The target is a SnoaL-like domain-containing protein from bacteria; the sequence below may be one domain of it. Proteins of this family typically fold into a small cone-shaped barrel of sheet and helices.

Target sequence: MQVPVPGYPSNTGVMMSNPTSAADLLKRSLDTFLAKDMRGWADLCAEDVVAEFPFAPEGSPSRFEGREALYEYLRGYPDLIDVKEIPTLKIYPTDDENTAIAEWSVTGSVLTNGNPYNMRYATFVTFRDGQIINYREYWNPQVFLNALSGQSF

The site considered here combines a helix running from Glu72 to Leu80, a loop from Pro57 to Pro61, a second loop from Leu111 to Asn113, Trp139, and a late segment from Gln142 to Gln151. Its character is mixed. Tyr73, Tyr77, Trp139 and Phe144 offer aromatic surface, while Leu80, Leu145 and Leu148 offer greasy patches. Around them lie charged groups (Glu58, Arg75, Asp79) and small polar ones (Ser60, Thr112, Asn113, Ser149).

The binder is a 65-residue minibinder. Modelling could not place its starting sequence on the target with any confidence, so that sequence has no reliable contacts to describe.

Starting binder: SESEEERYERAKEEIKRLIKRYERSDGNPEELEEIRRELEELAGEDGSFRFILQFLLFLIRQRAQ

The two are predicted to dock like this:
Amino acid sequence: MQVPVPGYPSNTGVMMSNPTSAADLLKRSLDTFLAKDMRGWADLCAEDVVAEFPFAPEGSPSRFEGREALYEYLRGYPDLIDVKEIPTLKIYPTDDENTAIAEWSVTGSVLTNGNPYNMRYATFVTFRDGQIINYREYWNPQVFLNALSGQSF
Amino acid sequence: SESEEERYERAKEEIKRLIKRYERSDGNPEELEEIRRELEELAGEDGSFRFILQFLLFLIRQRAQ
Repeated sequence: MQVPVPGYPSNTGVMMSNPTSAADLLKRSLDTFLAKDMRGWADLCAEDVVAEFPFAPEGSPSRFEGREALYEYLRGYPDLIDVKEIPTLKIYPTDDENTAIAEWSVTGSVLTNGNPYNMRYATFVTFRDGQIINYREYWNPQVFLNALSGQSF
Repeated sequence: SESEEERYERAKEEIKRLIKRYERSDGNPEELEEIRRELEELAGEDGSFRFILQFLLFLIRQRAQ
């Protein structure tokens, strides 16, 4: 298992590098998520952020416009899922210096039943002026449903 | 009037209760229908947990068949 998230050296000193790179900002967003600080996560977003969850099951919203709408949507997550660890994280820069992609995972448990929870994500993030303006995240909703229900053991 | 935070806390406790009822139901159709109605009502009152509520509604539909 690749446990360490890659360290980020601070030694390049270039004025263009004073702003945190898209990869660094993406990692910081995952750190706030792991800390269960959903307000802190939302505050990394621009007020007019757009978030998309294309694999949301039928009937669930798959697009949110605005930081506060997104916060309202996600604030309850840590009260249901106790994420304990991000055992894998790979961050890919792109040709757009403001966009980065992460493949990552979480392990933890469902707080209502104690079932193990293991989820993998693909997340596309675009930044403007150090804030998230677009957030698109793919995850398998069947994994979430199975953990909540206790089925599939 | 109930504050936004008070509404959030009430909804949180209701959702936890409904998840436990869902598990205890073990697929019983009458219990699942009762849970479904309560979830629909809660979803109409509070957007904060709509994501989770829609997943629970999906589970109920799957097990009702």

Every structure and every binding outcome below was computed, not measured, and any of them may be mistaken. Each design was made from the incumbent, the strongest predicted binder up to that point.

## Design 1: Q54D/F55M

Two neighbours on the binder's helix 3 were changed: Gln54 to Asp and Phe55 to Met. Predicted binding strength for the Q54D/F55M variant seemed far higher than for the starting sequence, so both replacements were carried forward. The model now placed the binder with confidence. Binder Asp54 sat against target Ser60, and binder Met55 lay among Pro57, Phe144 and Leu145. A flexible, nonpolar methionine probably suits that greasy pocket, and a charged aspartate suits a polar serine. With no earlier pose to compare and both changes made together, neither can be credited alone.

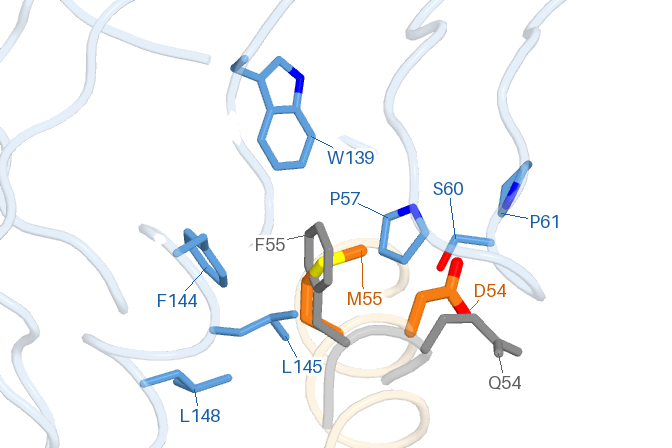
Close-up of F55M and Q54D beside target residues Pro57, Ser60, Trp139, Phe144 and Leu145, with the old side chains gray, the new ones orange and the target blue. Dashes in these pictures mark polar contacts in a single prediction; a bond that most other predictions lack is treated as absent in the text.

## Design 2: F51H

Phe51, also on helix 3, became His. The F51H variant of this binder was predicted to be a weaker binder than the incumbent, which stayed unchanged. Phe51 had rested against four aromatic target residues: Tyr73, Tyr77, Trp139 and Phe144. His51 gained a hydrogen bond to Tyr73 but lost Tyr77, even as binder Met55 picked up Trp139. Histidine is smaller and more polar than phenylalanine, which may make it a poorer match for so aromatic a surface; the new hydrogen bond apparently did not compensate.

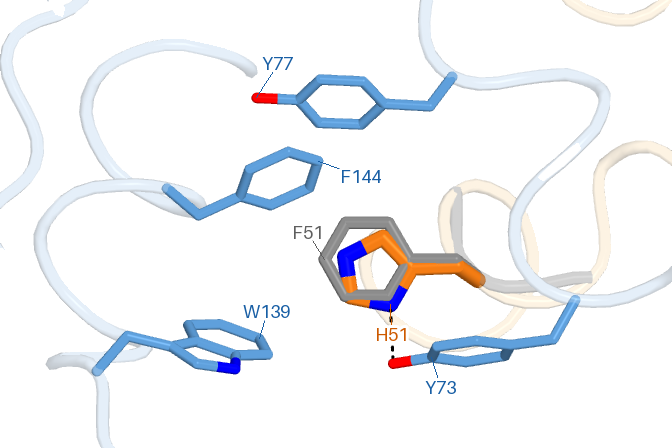
Close-up of F51H with target residues Tyr73, Tyr77, Trp139 and Phe144.

## Design 3: D54S

Here the Asp54 gained in the first design was replaced by Ser. Effect on predicted affinity, D54S: detrimental, and Asp54 was kept. Ser54 still touched target Ser60, and its backbone formed a hydrogen bond there. Elsewhere, binder Phe49 lost Leu80 and binder Phe58 lost Glu58. Serine is shorter than aspartate and carries no charge, so it may hold this polar spot less firmly, though the distant losses could matter as much.

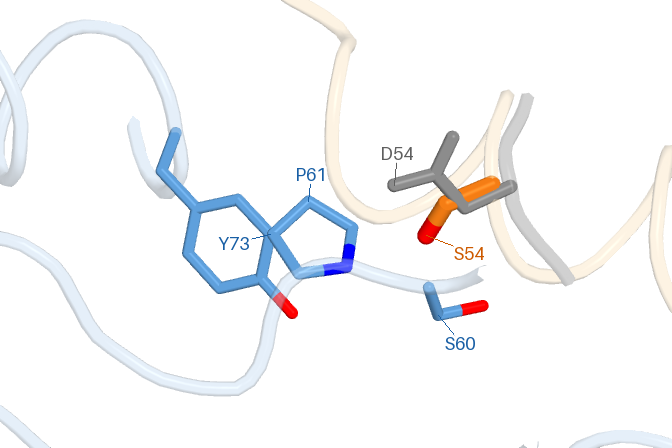
Close-up of D54S with target residues Ser60, Pro61 and Tyr73.

## Design 4: K16D/F51M

Lys16 on helix 1 became Asp, and Phe51 became Met. When K16D/F51M was introduced into the incumbent, predicted binding to the target was weakened, so neither replacement was kept. Lys16 had reached Leu80 and Thr112; Asp16 reached only Thr112. Met51 kept Tyr73 and Tyr77 but lost Trp139 and Phe144. Binder residues Ile15 and Phe49 also let go of Leu80, and Ile52 let go of Phe144, while Tyr8 gained a hydrogen bond to the backbone of Arg75. A shorter side chain at 16 and the loss of an aromatic ring at 51 may both have cost something, but the pair cannot be separated.

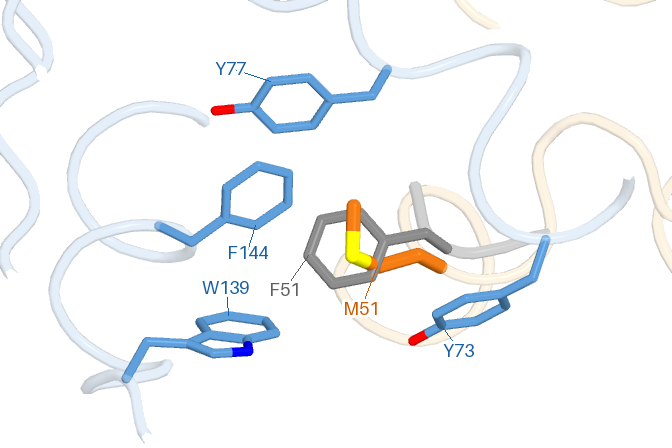
Close-up of F51M with target residues Tyr73, Tyr77, Trp139 and Phe144.

## Design 5: E23Q/F51E

Glu23 on helix 1 became Gln, and Phe51 became Glu. Predicted binding strength for the E23Q/F51E variant seemed far lower than for the incumbent, which remained in place. Glu51 kept only Tyr73 of the four aromatic contacts. At position 23, a hydrogen bond to Asn113 gave way to one with the backbone of Leu148, plus contact with Ser149 and Gly150. Binder Lys12 gained a salt bridge with Asp79, but the backbone hydrogen bond between binder Ser48 and target Gly76 disappeared. A negative charge among aromatic rings is a likely source of trouble, although E23Q may have contributed.

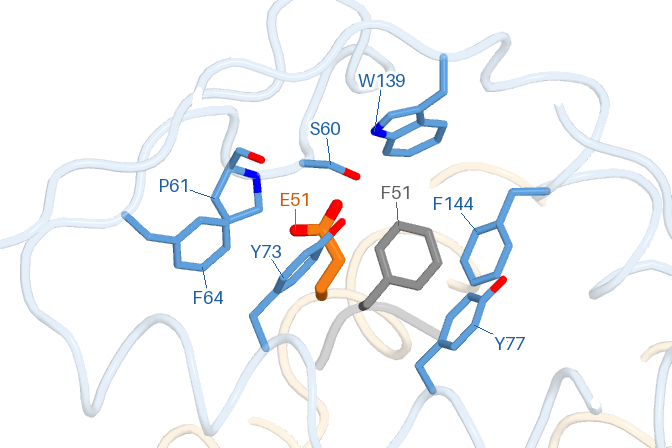
Close-up of F51E with target residues Ser60, Tyr73, Tyr77, Trp139 and Phe144.

## Design 6: S48Y/L56M

Ser48, in the loop before helix 3, became Tyr, and Leu56 on helix 3 became Met. The S48Y/L56M variant was predicted to be a weaker binder than the incumbent, and neither replacement was adopted. Ser48 had shared a backbone-to-backbone hydrogen bond with target Gly76. Tyr48 lost it and made only slight contact with Arg75. Met56 stayed against Leu148, as Leu56 had. The bulk of tyrosine may have disturbed the loop's close approach, but the contacts do not exclude a cost from L56M.

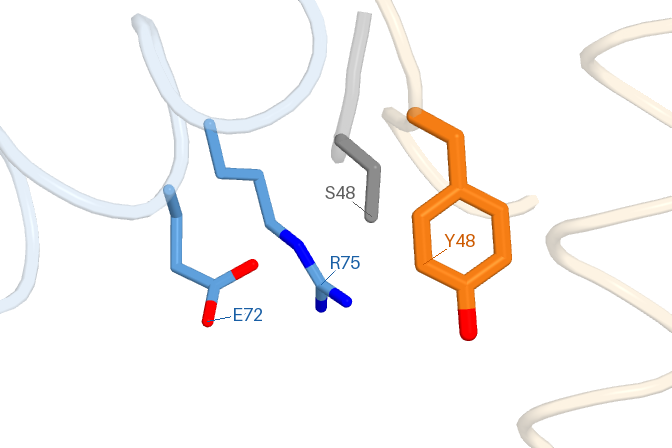
Close-up of S48Y with target residues Glu72 and Arg75.

## Design 7: F51D/I52Y

Adjacent helix 3 residues changed together: Phe51 to Asp and Ile52 to Tyr. Effect on predicted affinity, F51D/I52Y: strongly detrimental, and the incumbent was retained. Phe51 had covered its aromatic cluster, while Ile52 had touched Leu80 and Phe144. The variant could not be placed reliably, leaving no new contacts to compare. Putting a charge at 51 and a larger, partly polar ring at 52 may have upset this nonpolar region; which change did more is unknown.

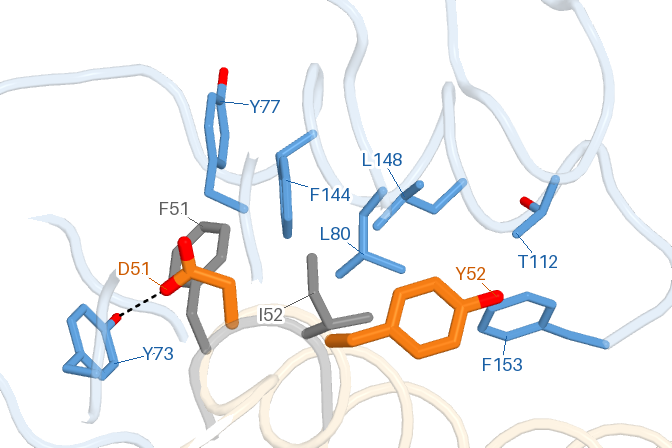
Close-up of F51D and I52Y with target residues Tyr73, Tyr77, Leu80 and Phe144.

## Design 8: Y8R/F49L

Tyr8 on helix 1 became Arg, and Phe49 in the loop became Leu. When Y8R/F49L was introduced into the incumbent, predicted binding was left essentially unchanged, and the replacements were not carried forward. Tyr8 had touched Arg75, Gly76 and Asp79, with a hydrogen bond to Asp79. Arg8 made a salt bridge with Asp79 but brought its positive charge close to that of Arg75. Leu49 made only faint contact with Gly76 and Asp79, where Phe49 had rested on Gly76 and Leu80. Attraction to Asp79 may have been offset by repulsion from Arg75 and the smaller side chain at 49.

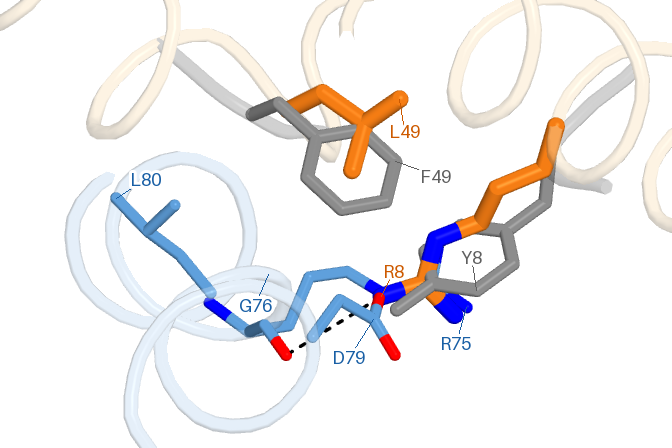
Close-up of Y8R and F49L with target residues Arg75, Gly76, Asp79 and Leu80.

## Design 9: K20R

Lys20 on helix 1 became Arg, a swap of one positive residue for another. Predicted binding strength for the K20R variant seemed higher than for the incumbent, so Arg20 was carried forward. Lys20 had hardly met Thr112. Arg20 lay against it and formed a hydrogen bond to its backbone, while binder Ile19 gained contact with Leu80. Arginine's larger head, with more hydrogen-bonding groups, probably helps it engage this loop.

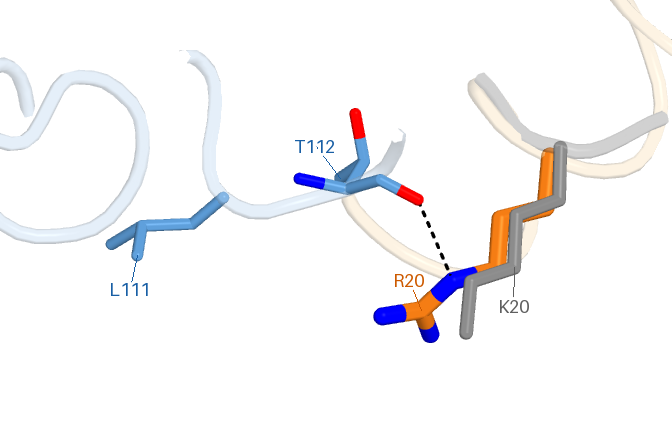
Close-up of K20R with target residues Leu111 and Thr112.

## Design 10: E23Q/R50S

Glu23 became Gln again, this time alongside Arg50 to Ser at the start of helix 3. The E23Q/R50S variant was predicted to be a weaker binder than the incumbent, which was left as it was. Glu23's hydrogen bond to Asn113 was replaced by one from Gln23 to the backbone of Leu148. Ser50 still touched Tyr73, as Arg50 had, and Phe51 gained a backbone-to-backbone hydrogen bond with that same tyrosine. Arg20, however, lost its hydrogen bond to Thr112. Removing the negative charge at 23 may have hurt, but this pairing alone cannot show it.

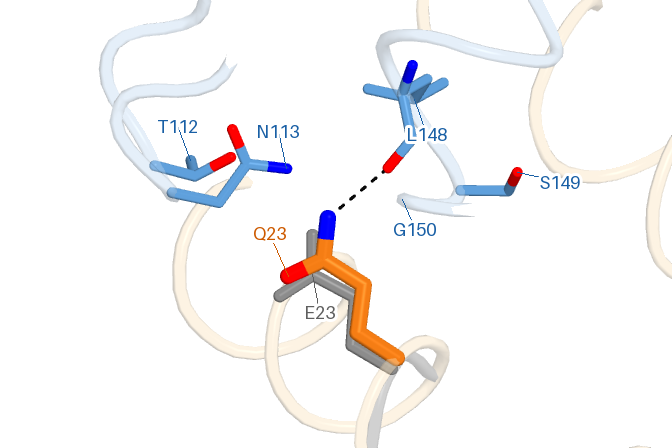
Close-up of E23Q with target residues Thr112, Asn113, Leu148, Ser149 and Gly150.

## Design 11: R24N

Arg24, near the end of helix 1, became Asn. Effect on predicted affinity, R24N: detrimental, and Arg24 stayed. Neither residue held a steady contact with the target. Elsewhere, binder Glu4 gained a salt bridge with Arg75 and Leu59 met Phe153, while Arg20 lost its packing against Thr112. The contacts do not clearly explain the result.

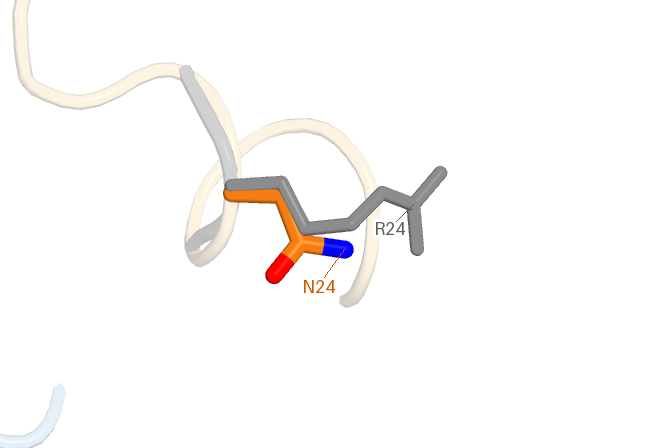
Close-up of R24N, with no target residue close enough to be drawn.

## Design 12: R24N/R50S

R24N returned, now joined by R50S. When R24N/R50S was introduced into the incumbent, predicted binding to the target was improved, and both replacements were carried forward. Asn24 again had no steady contact. Ser50 kept Arg50's contact with Tyr73, Phe51 gained a backbone-to-backbone hydrogen bond with Tyr73, and Glu4 formed its salt bridge with Arg75. Since R24N alone had been predicted to weaken binding, R50S seems to have helped in its company. A small residue at 50 may let the backbone sit closer to Tyr73.

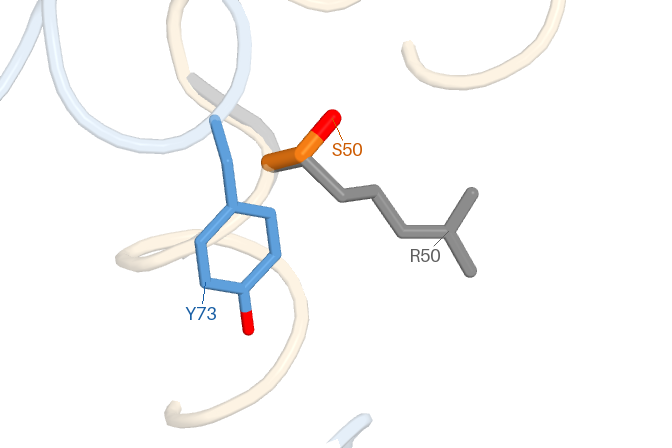
Close-up of R50S with target residue Tyr73.

## Design 13: E23Q

This time Glu23 became Gln with no other change. Predicted binding strength for the E23Q variant seemed lower than for the incumbent, so Glu23 was kept. Glu23 had only light contact with Asn113, Ser149 and Gly150. Gln23 appeared better connected, with hydrogen bonds to Thr112 and the backbone of Leu148, yet Tyr8 lost Gly76. The local contacts do not explain the drop; losing the negative charge is one possible cause.

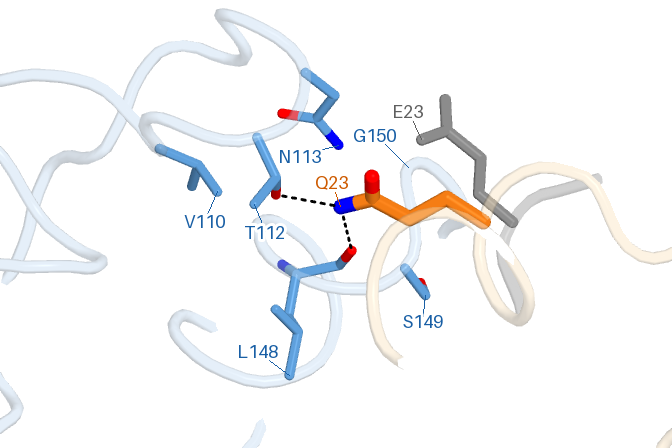
Close-up of E23Q with target residues Thr112, Asn113, Leu148, Ser149 and Gly150.

## Design 14: S50A/F51E

Ser50 became Ala, and Phe51 became Glu. The S50A/F51E variant was predicted to be a far weaker binder than the incumbent, and neither replacement was kept. Ser50 had touched Tyr73; Phe51 had met Tyr73, Leu74, Tyr77, Trp139 and Phe144. No dependable placement of the variant emerged, so its contacts are unknown. Glutamate's charge is again poorly matched to this nonpolar cluster, which may account for much of the loss, but S50A was never tested alone.

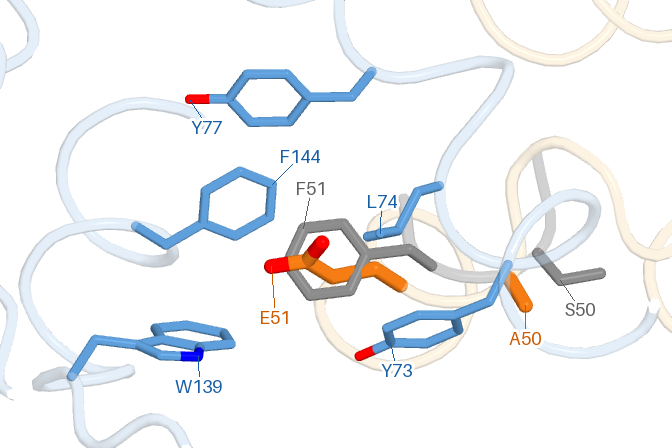
Close-up of F51E and S50A with target residues Tyr73, Leu74, Tyr77, Trp139 and Phe144.

## Design 15: I19K/D54M

Ile19 on helix 1 became Lys, and Asp54 became Met. Effect on predicted affinity, I19K/D54M: strongly detrimental, leaving the incumbent in place. Ile19 had nestled against Leu80, Thr112 and Leu148, while Asp54 had touched Ser60 and hydrogen-bonded to Tyr73. The variant had no reliable placement. A charge beside two leucines and the loss of aspartate's polar group are both plausible causes, and they cannot be told apart.

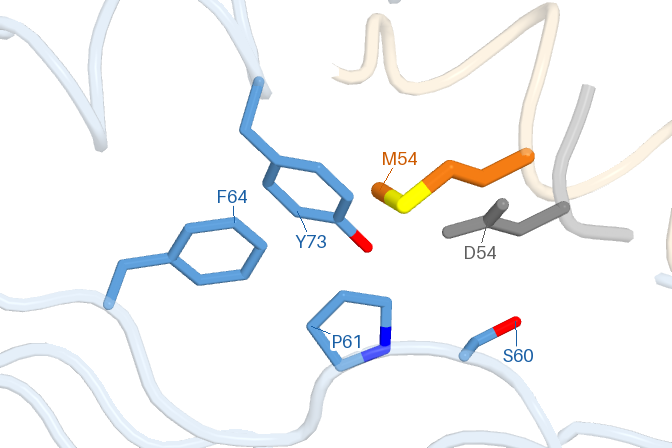
Close-up of D54M with target residues Ser60, Pro61, Phe64 and Tyr73.

## Design 16: F58T

Phe58, toward the end of helix 3, became Thr. When F58T was introduced into the incumbent, predicted binding to the target was improved, and Thr58 was adopted. Thr58 kept both of Phe58's contacts, Pro57 and Leu145. Binder Leu59 gained Leu148, while Ile15 lost Leu80. The smaller side chain may simply fit well enough here while easing its neighbours into place, but the contacts give only a partial explanation.

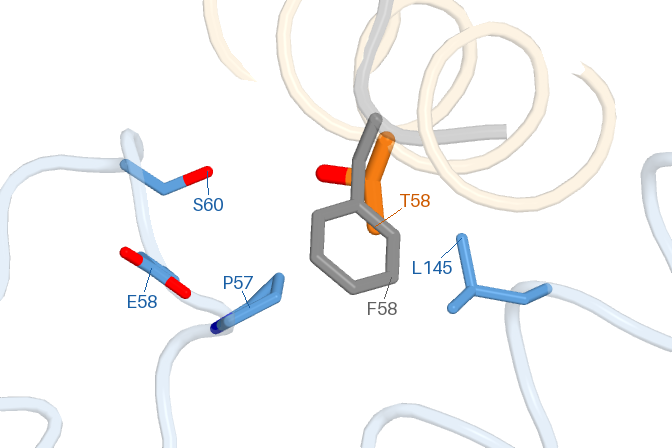
Close-up of F58T with target residues Pro57, Glu58, Ser60 and Leu145.

## The final design

The F58T variant ended as the strongest predicted binder, far ahead of the starting sequence. It carries Q54D, F55M, K20R, R24N, R50S and F58T.

Final binder: SESEEERYERAKEEIKRLIRRYENSDGNPEELEEIRRELEELAGEDGSFSFILDMLLTLIRQRAQ

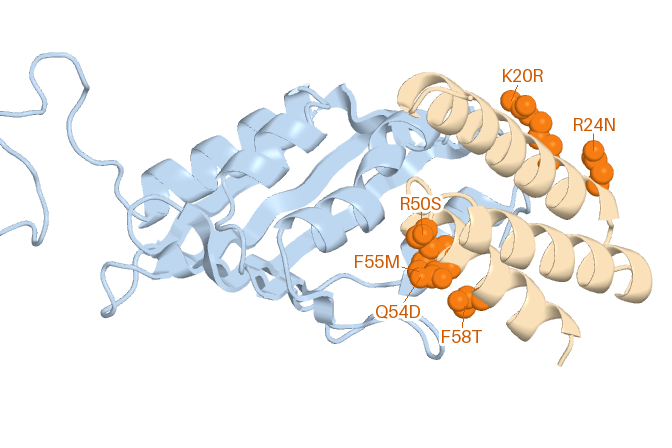
The whole final complex, with the target in pale blue, the binder in pale orange and the side chains that differ from the start as orange spheres.

## What this target wants from a binder

The predictions favor a nonpolar core on helix 3, centred on Phe51. Histidine alone weakened predicted binding there, and methionine, glutamate and aspartate all appeared in weaker variants, though alongside other changes. An aromatic residue at 51 is the safest choice, with polar or charged ones best avoided. Around it, Ile52, Met55 and Leu59 cover Leu80, Phe144, Leu145 and Leu148, and Ile19 adds to this from helix 1. Nonpolar side chains look suitable at all four, though none was tested in isolation. At 58, a small threonine was favored over phenylalanine.

The rim calls for polarity and charge. Aspartate at 54 was favored over serine, and in the final model it reaches Ser60 and Tyr73. Glutamate at 23 was favored over glutamine, even where glutamine formed more hydrogen bonds. Arginine at 20 was favored over lysine beside Thr112. Tyr8 meets both Arg75 and Asp79; arginine there, tested only with F49L, brought no predicted gain. Glu4 can pair with Arg75.

Where the chains run close, small residues seem to serve best: Ser48 for its backbone bond to Gly76, and Ser50 beside Tyr73. Bulk at 48 is a risk, though it was tried only with L56M. The benefit of serine at 50 was seen only together with R24N, a replacement predicted to be harmful by itself.